User: The target is a bacterial thiol reductase thioredoxin: MNMKPTVEIDEANFETEVLRSSQPVLVEFATGWSLPSMMLDGALDEIAAEFVDRLKVATVKLDRSPNLGLWYGIRCIPTMLYFVDGEVSIGIFGTTSKEAILSQLKPAISSRHMPEPNLINMTSTTKPQSYAP

The starting design is an 80-residue minibinder: MKYVKIVKENGIYTLELYDENDEIILEVEQRGANIPESLYIAMALMVIYAKFNGVSEKTIKRLRKQMEELIEEIIEEEAQ

Predicted complex (target, then binder):
Amino acid sequence: MNMKPTVEIDEANFETEVLRSSQPVLVEFATGWSLPSMMLDGALDEIAAEFVDRLKVATVKLDRSPNLGLWYGIRCIPTMLYFVDGEVSIGIFGTTSKEAILSQLKPAISSRHMPEPNLINMTSTTKPQSYAP
Amino acid sequence: MKYVKIVKENGIYTLELYDENDEIILEVEQRGANIPESLYIAMALMVIYAKFNGVSEKTIKRLRKQMEELIEEIIEEEAQ
């Protein structure tokens, strides 16, 4: 019997499971119904199982929790954000492979190299605005 | 009236929702090798966000129809 290694996130558990996590959290923002999101879920399940003691993998379903997507400036799906100590460190945008995901994360996992933020700033108002890096 | 444009830049299509003052309210990007599939996914995300931002259902219906027509034009052009 296999436990599901990924954690489903909504507004009720986001703070506890992501912002207050003692481990880094790789958060996928996706829908449960699109084929590209479903294909990425397989890769994420493998990563969660392989790295269970070093990072947490979580998912946000944007059709159920759109406010989290707007708060973090998610403009395409799927998008993954890598949280360290409650702050976004890396963004991975669009469909990709397990190998490509790990390639982007391994420098951050083994060292604290954080790329310059080119991520969408989600501290903007409720009206959508052009985002600055 | 609110309206939608789809802009192509550097191989990426961006869906832009404009308000009555010609200011962008929302932007959503097409990302993916399957352009028809990824454009419809981008439209779905735009609809999700527009609903959450209080855009009326009547306006959503009109905007969705606009996006569908634009997407179909793009798909036809990409198929050449």

Where do they meet?

Advisor: Every structure and outcome here is computed, not measured. The binder's first helix lies across the target's Trp33, Ser34 and Pro36, its stretch from Asp63 to Leu70, and its loop from Ile74 to Ile77. The binder's third strand forms a backbone hydrogen bond with Arg75 in that loop.

User: The first trial puts glutamate in place of Arg31 and aspartate in place of Ala44. Arg31, in a binder loop, touches target Cys76, and Ala44, in the helix, touches target Trp33. What happens?

Advisor: The pair is predicted to be strongly beneficial and becomes the parent sequence, the base for further mutations. Glu31 meets target Cys76 and Gly94, while Asp44 only grazes Trp33. These small changes do not explain the gain, and neither mutation can be credited alone.

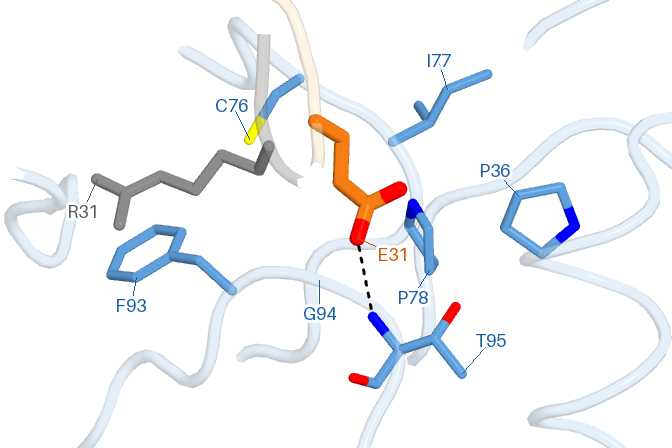
Glutamate (orange) in place of Arg31 (gray), with target residues in blue, including Cys76, Phe93 and Gly94. Each close-up shows one of several predicted models, with close polar atoms joined by dashes; a bond that most other predictions lack is treated as absent in the text.

User: What about tryptophan in place of Leu45, a helix residue resting against target Cys76?

Advisor: That is predicted to be strongly deleterious. No reliable pose emerges, so there are no new contacts to describe. The large indole ring probably cannot fit between the helix and the target loop.

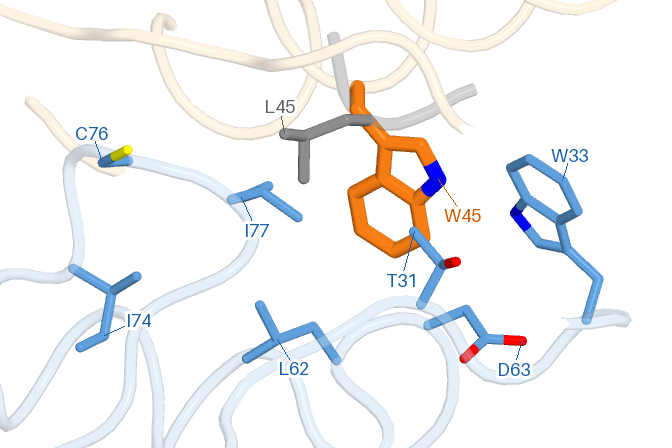
Tryptophan in place of Leu45, near target Ile74, Cys76 and Ile77.

User: Farther along the helix, Phe52 covers target Pro66, Asn67 and Leu70. How does alanine in its place fare?

Advisor: It is predicted to be beneficial and joins the parent sequence. Ala52 keeps only the Pro66 contact, and the binder shifts. Removing the ring may let the helix settle better overall.

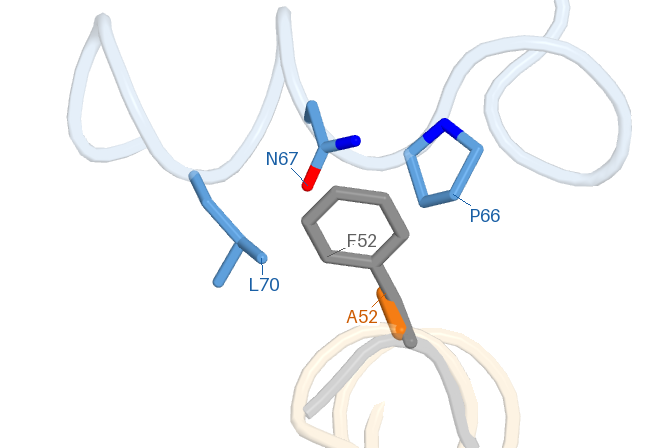
Alanine in place of Phe52, facing target Pro66, Asn67 and Leu70.

User: And isoleucine in place of Gln30, a loop residue that hydrogen-bonds to the backbone of target Ile77?

Advisor: The predicted effect is strongly deleterious. Ile30 finds no lasting contact. Its side chain cannot form hydrogen bonds, so the loss likely removes a polar anchor.

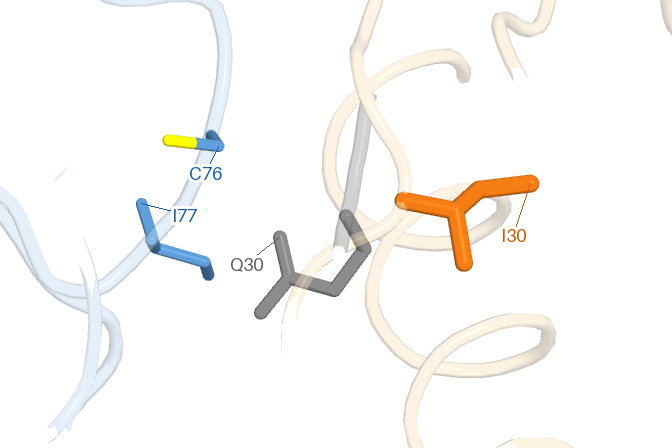
Isoleucine in place of Gln30, beside target Cys76 and Ile77.

User: Suppose isoleucine in place of Gln30 comes with leucine in place of Tyr49. That helix tyrosine touches target Gly69, Leu70 and Ile74, and hydrogen-bonds to the Ile74 backbone.

Advisor: This too is predicted to be strongly deleterious. Ile30 is again disengaged, and Leu49 keeps Gly69 and Leu70 but loses Ile74. The pose shifts, bringing binder Ala52 and Asn53 against target Leu70. Since Ile30 is costly alone, the leucine's share is unclear.

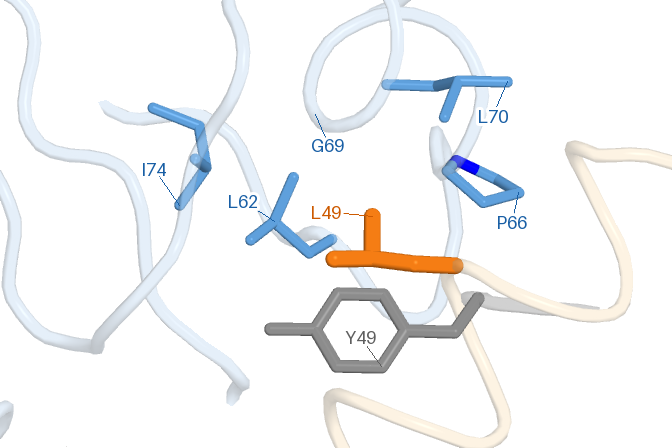
Leucine in place of Tyr49, near target Gly69, Leu70 and Ile74.

User: What of phenylalanine in place of that same Tyr49, with leucine in place of Ala52, which touches target Pro66?

Advisor: Together they are predicted to be strongly deleterious, and the binder has no dependable placement. The missing hydroxyl, a branched side chain near Pro66, or their combination could be responsible.

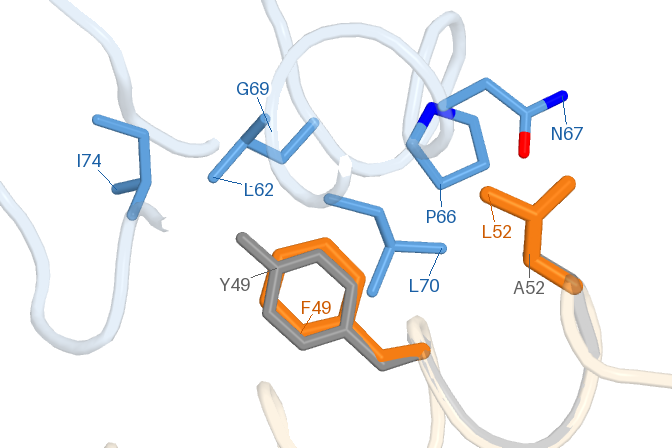
Phenylalanine in place of Tyr49 and leucine in place of Ala52, laid onto the earlier pose near target Pro66, Leu70 and Ile74.

User: How about arginine in place of Leu45, against target Cys76, and aspartate in place of Asn53, a helix residue that brushes target Leu70?

Advisor: The prediction is strongly deleterious, with no trustworthy pose. Both mutations bring charge to largely nonpolar surface, where shedding water is probably costly, though their effects cannot be separated.

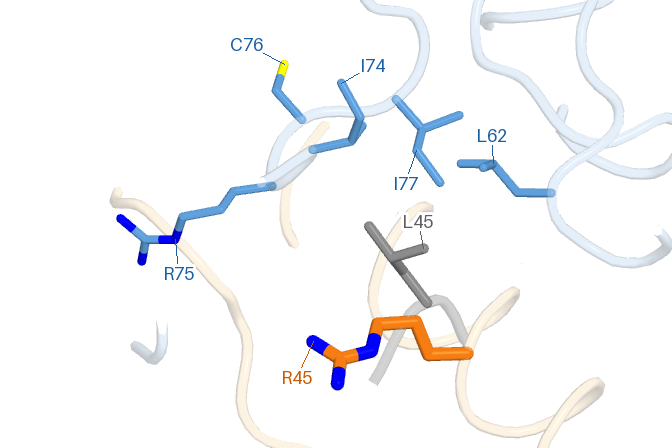
Arginine in place of Leu45, near target Leu62 and the loop from Ile74 to Ile77.

User: Take phenylalanine in place of Gln30, the partner of target Ile77, and tryptophan in place of Glu37, a helix residue skimming target Leu35 and Pro36. What follows?

Advisor: A strongly deleterious effect is predicted. In a shifted pose, Trp37 leans on Pro36, but Phe30 holds no stable contact. Losing the glutamine's hydrogen bond is again a plausible cause.

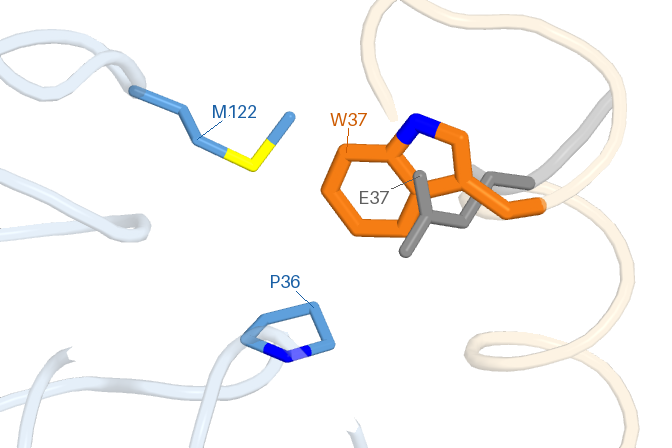
Tryptophan in place of Glu37, near target Pro36 and Met122, with the old binder laid onto the new pose.

User: What if arginine in place of Tyr49, which spans target Gly69, Leu70 and Ile74, accompanies methionine in place of Leu26, a third-strand residue just reaching Leu70?

Advisor: The combination is predicted to be strongly deleterious and yields no convincing pose. Trading a well-packed ring for a flexible, charged chain seems the likelier problem, although the methionine may contribute.

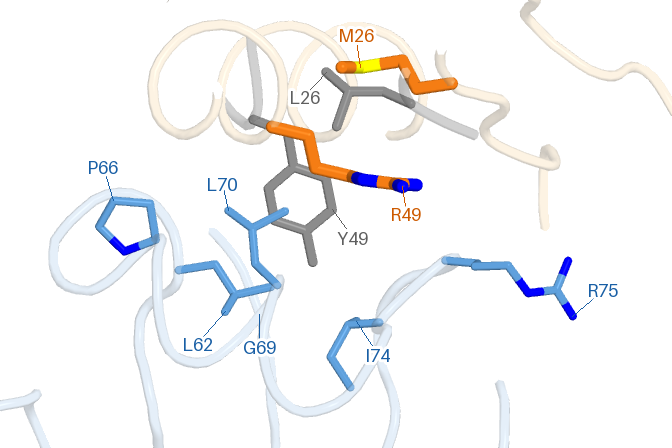
Arginine in place of Tyr49 and methionine in place of Leu26, near target Gly69, Leu70 and Ile74.

User: And methionine in place of Glu37, at the fringe of target Leu35 and Pro36, with valine in place of Ile48, a helix residue touching target Trp33 and Asp63?

Advisor: This trial is predicted to be neutral, so the parent sequence stays. Met37 rests on Pro36, Val48 keeps only Asp63, and binder Ile41 loses target Ser34. Small gains and losses may cancel.

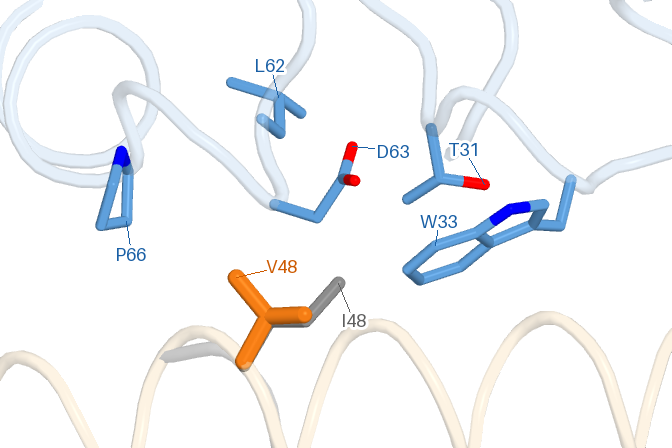
Valine in place of Ile48, near target Trp33 and Asp63.

User: What comes of phenylalanine in place of Leu45, on target Cys76, plus isoleucine in place of Thr14, a second-strand residue grazing target Arg75?

Advisor: They are predicted to be strongly deleterious. Ile14 still only grazes Arg75, whereas Phe45 touches target Leu62 and the loop from Ile74 to Ile77. The pose shifts, and binder Tyr49 gains a hydrogen bond to the target's Gly69 backbone. More contacts need not mean a better fit: as suspected for tryptophan, the ring may displace the helix.

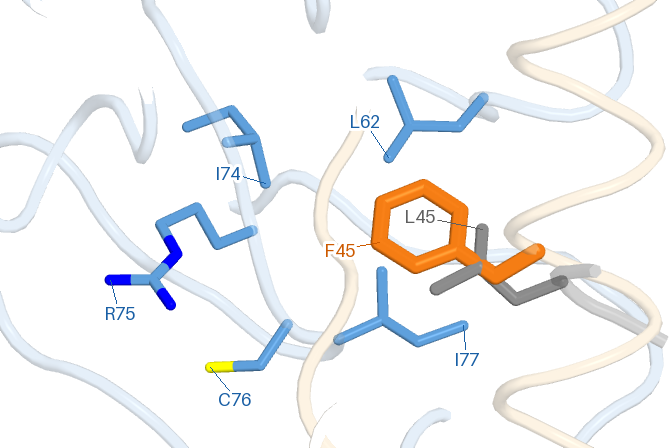
Phenylalanine in place of Leu45, among target Leu62, Ile74, Cys76 and Ile77.

User: Ile41, in the helix, sits against target Ser34, Pro36 and Ile77. What does lysine in its place do?

Advisor: It is predicted to be strongly deleterious. Lys41 makes no persistent contact, and binder Tyr49 stops packing against target Ile74. This mostly nonpolar patch seems to need a hydrophobic partner.

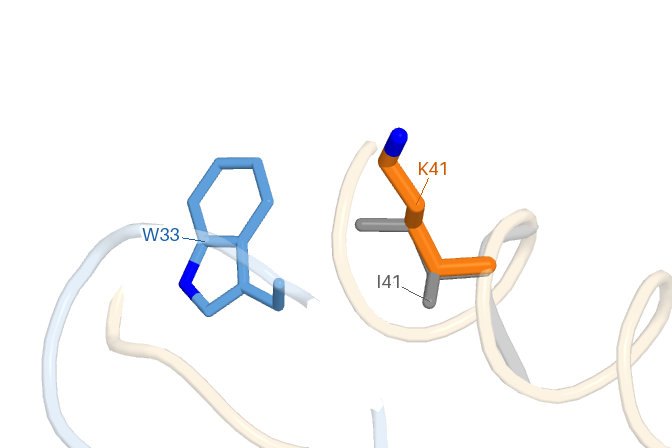
Lysine in place of Ile41, with target Trp33 drawn and the old binder laid onto the new pose.

User: What about phenylalanine in place of Tyr49 alone, given the tyrosine's hydrogen bond to target Ile74?

Advisor: The predicted effect is neutral, and the parent sequence keeps tyrosine. Phe49 lacks that bond but contacts target Leu62, Gly69, Leu70 and Ile74, while binder Glu29 loses its packing against target Arg75. The ring apparently matters more than the hydroxyl. This points to Leu52, alone or in combination, as the trouble in the earlier pairing.

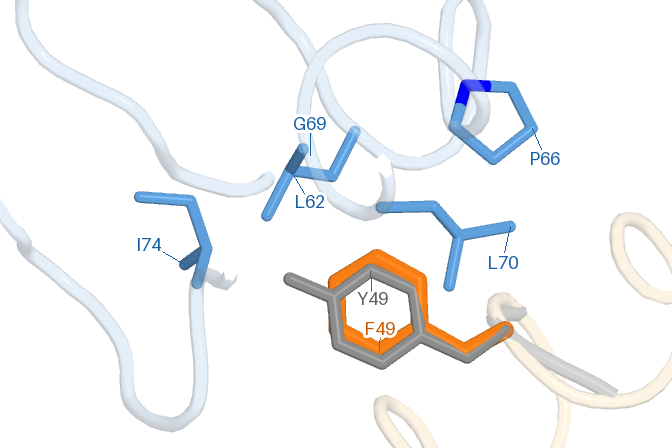
Phenylalanine in place of Tyr49, near target Leu62, Leu70 and Ile74, with the old binder laid onto the new pose.

User: Glu29, in the third strand, meets target Arg75 through packing, a salt bridge and a backbone hydrogen bond. How does aspartate in its place fare, with tyrosine in place of Ala52, next to target Pro66?

Advisor: The pair is predicted to be neutral and is not kept. Asp29 preserves those interactions, and Tyr52 reaches target Pro66, Asn67 and Leu70. A ring is tolerated here, so size alone cannot explain the results at position 52.

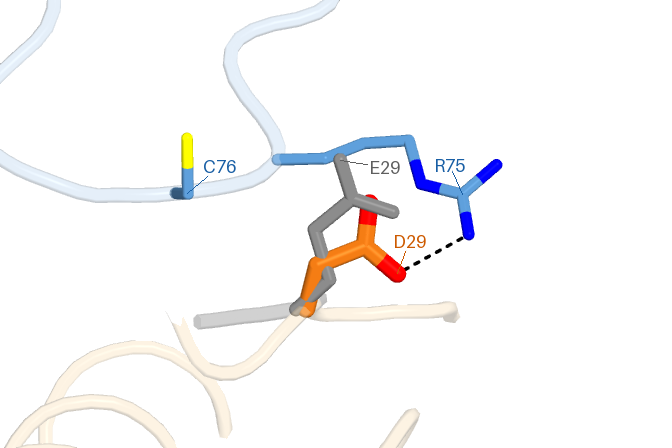
Aspartate in place of Glu29, beside target Arg75 and Cys76.

User: And arginine in place of Glu31, which has no stable contact in the current parent sequence, with leucine in place of Asn53, which brushes target Leu70?

Advisor: This is predicted to be beneficial, and both mutations enter the parent sequence. The pose shifts, the restored Arg31 lies against target Cys76, and Leu53 packs with Leu70. Pairing two leucines plausibly buries nonpolar surface, but neither mutation is tested alone.

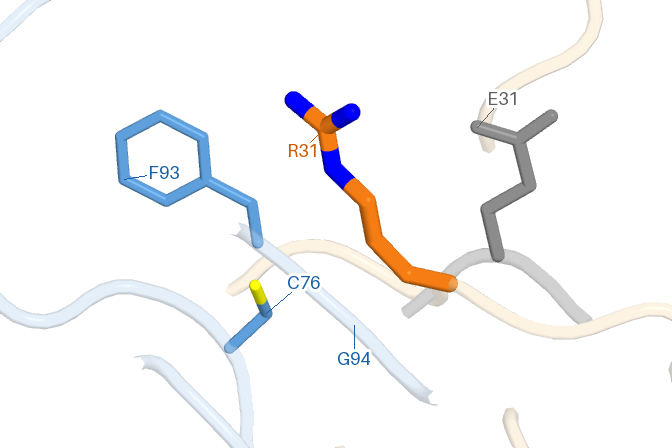
Arginine in place of Glu31, near target Cys76, Phe93 and Gly94.

User: Leu45 now touches target Cys76 and Ile77. What happens with proline in its place?

Advisor: Proline is predicted to be strongly deleterious. The binder adopts a different pose, with Pro45 against target Thr31. Lacking a backbone amide hydrogen, proline probably distorts the helix as well as removing the leucine's packing.

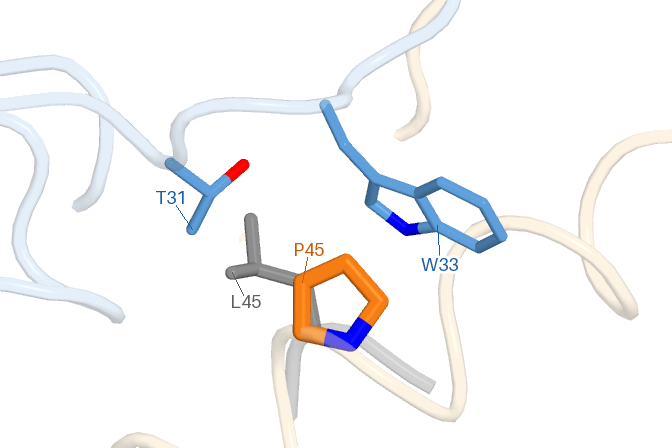
Proline in place of Leu45, near target Thr31 and Trp33, with the old binder laid onto the new pose.

User: What of histidine in place of Glu27 and isoleucine in place of Glu29? On the third strand, Glu27 forms a salt bridge with target Arg75, while Glu29 packs against it and bonds to its backbone.

Advisor: The prediction is neutral, leaving the parent sequence unchanged. His27 touches and hydrogen-bonds to Arg75. Ile29 keeps the packing and backbone bond and adds target Pro133, while binder Leu45 loses target Ile77. The salt bridge appears replaceable, and the backbone bond needs no acidic side chain.

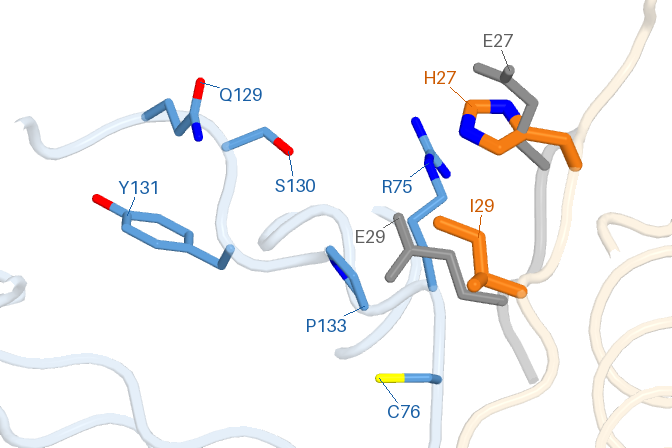
Histidine in place of Glu27 and isoleucine in place of Glu29, near target Arg75 and Pro133.

User: And valine in place of both Thr14 and Glu16, second-strand residues with no consistent target contact?

Advisor: These are predicted to be neutral and are not carried forward. Val14 just reaches target Arg75 and Val16 stays unengaged, so both probably lie too far out to matter.

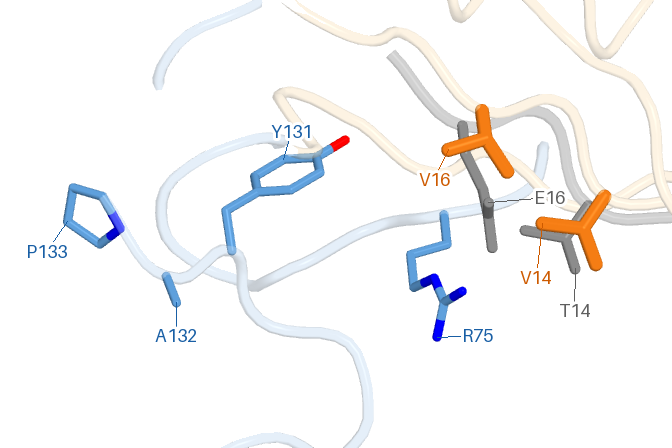
Valine in place of Thr14 and Glu16, with target Arg75, Tyr131 and Pro133.

User: Which design ranks highest overall?

Advisor: The predictions favor this sequence: MKYVKIVKENGIYTLELYDENDEIILEVEQRGANIPESLYIAMDLMVIYAKALGVSEKTIKRLRKQMEELIEEIIEEEAQ

It carries aspartate in place of Ala44, alanine in place of Phe52 and leucine in place of Asn53, with position 31 back at arginine. It ranks far above the start, and its interface is modelled with confidence.

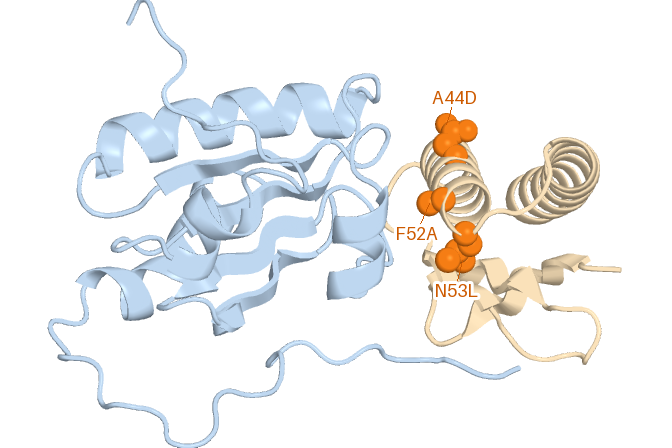
The final complex, with the target pale blue, the binder pale orange and side chains that differ from the start as orange spheres.

User: What does this target want from a binder?

Advisor: The predictions favor a hydrophobic helix face: Ile41 against target Ser34, Pro36 and Ile77, a leucine at 45 against Cys76 and Ile77, and tyrosine or phenylalanine at 49 against Gly69, Leu70 and Ile74. Alanine is preferred to phenylalanine at 52, while Asp44 and Leu53 are supported only as parts of pairs.

Beside the helix, they favor hydrogen bonds to the target's backbone, from binder Gln30 to Ile77 and from the binder's backbone at 29 to Arg75. Side chains at binder positions 14, 16, 27, 29, 37 and 48 appear more forgiving. The changes to avoid, some seen only in pairs, are aromatic bulk, charge or proline at 45, positive charge at 41, loss of the ring at 49, and hydrophobic replacements for Gln30.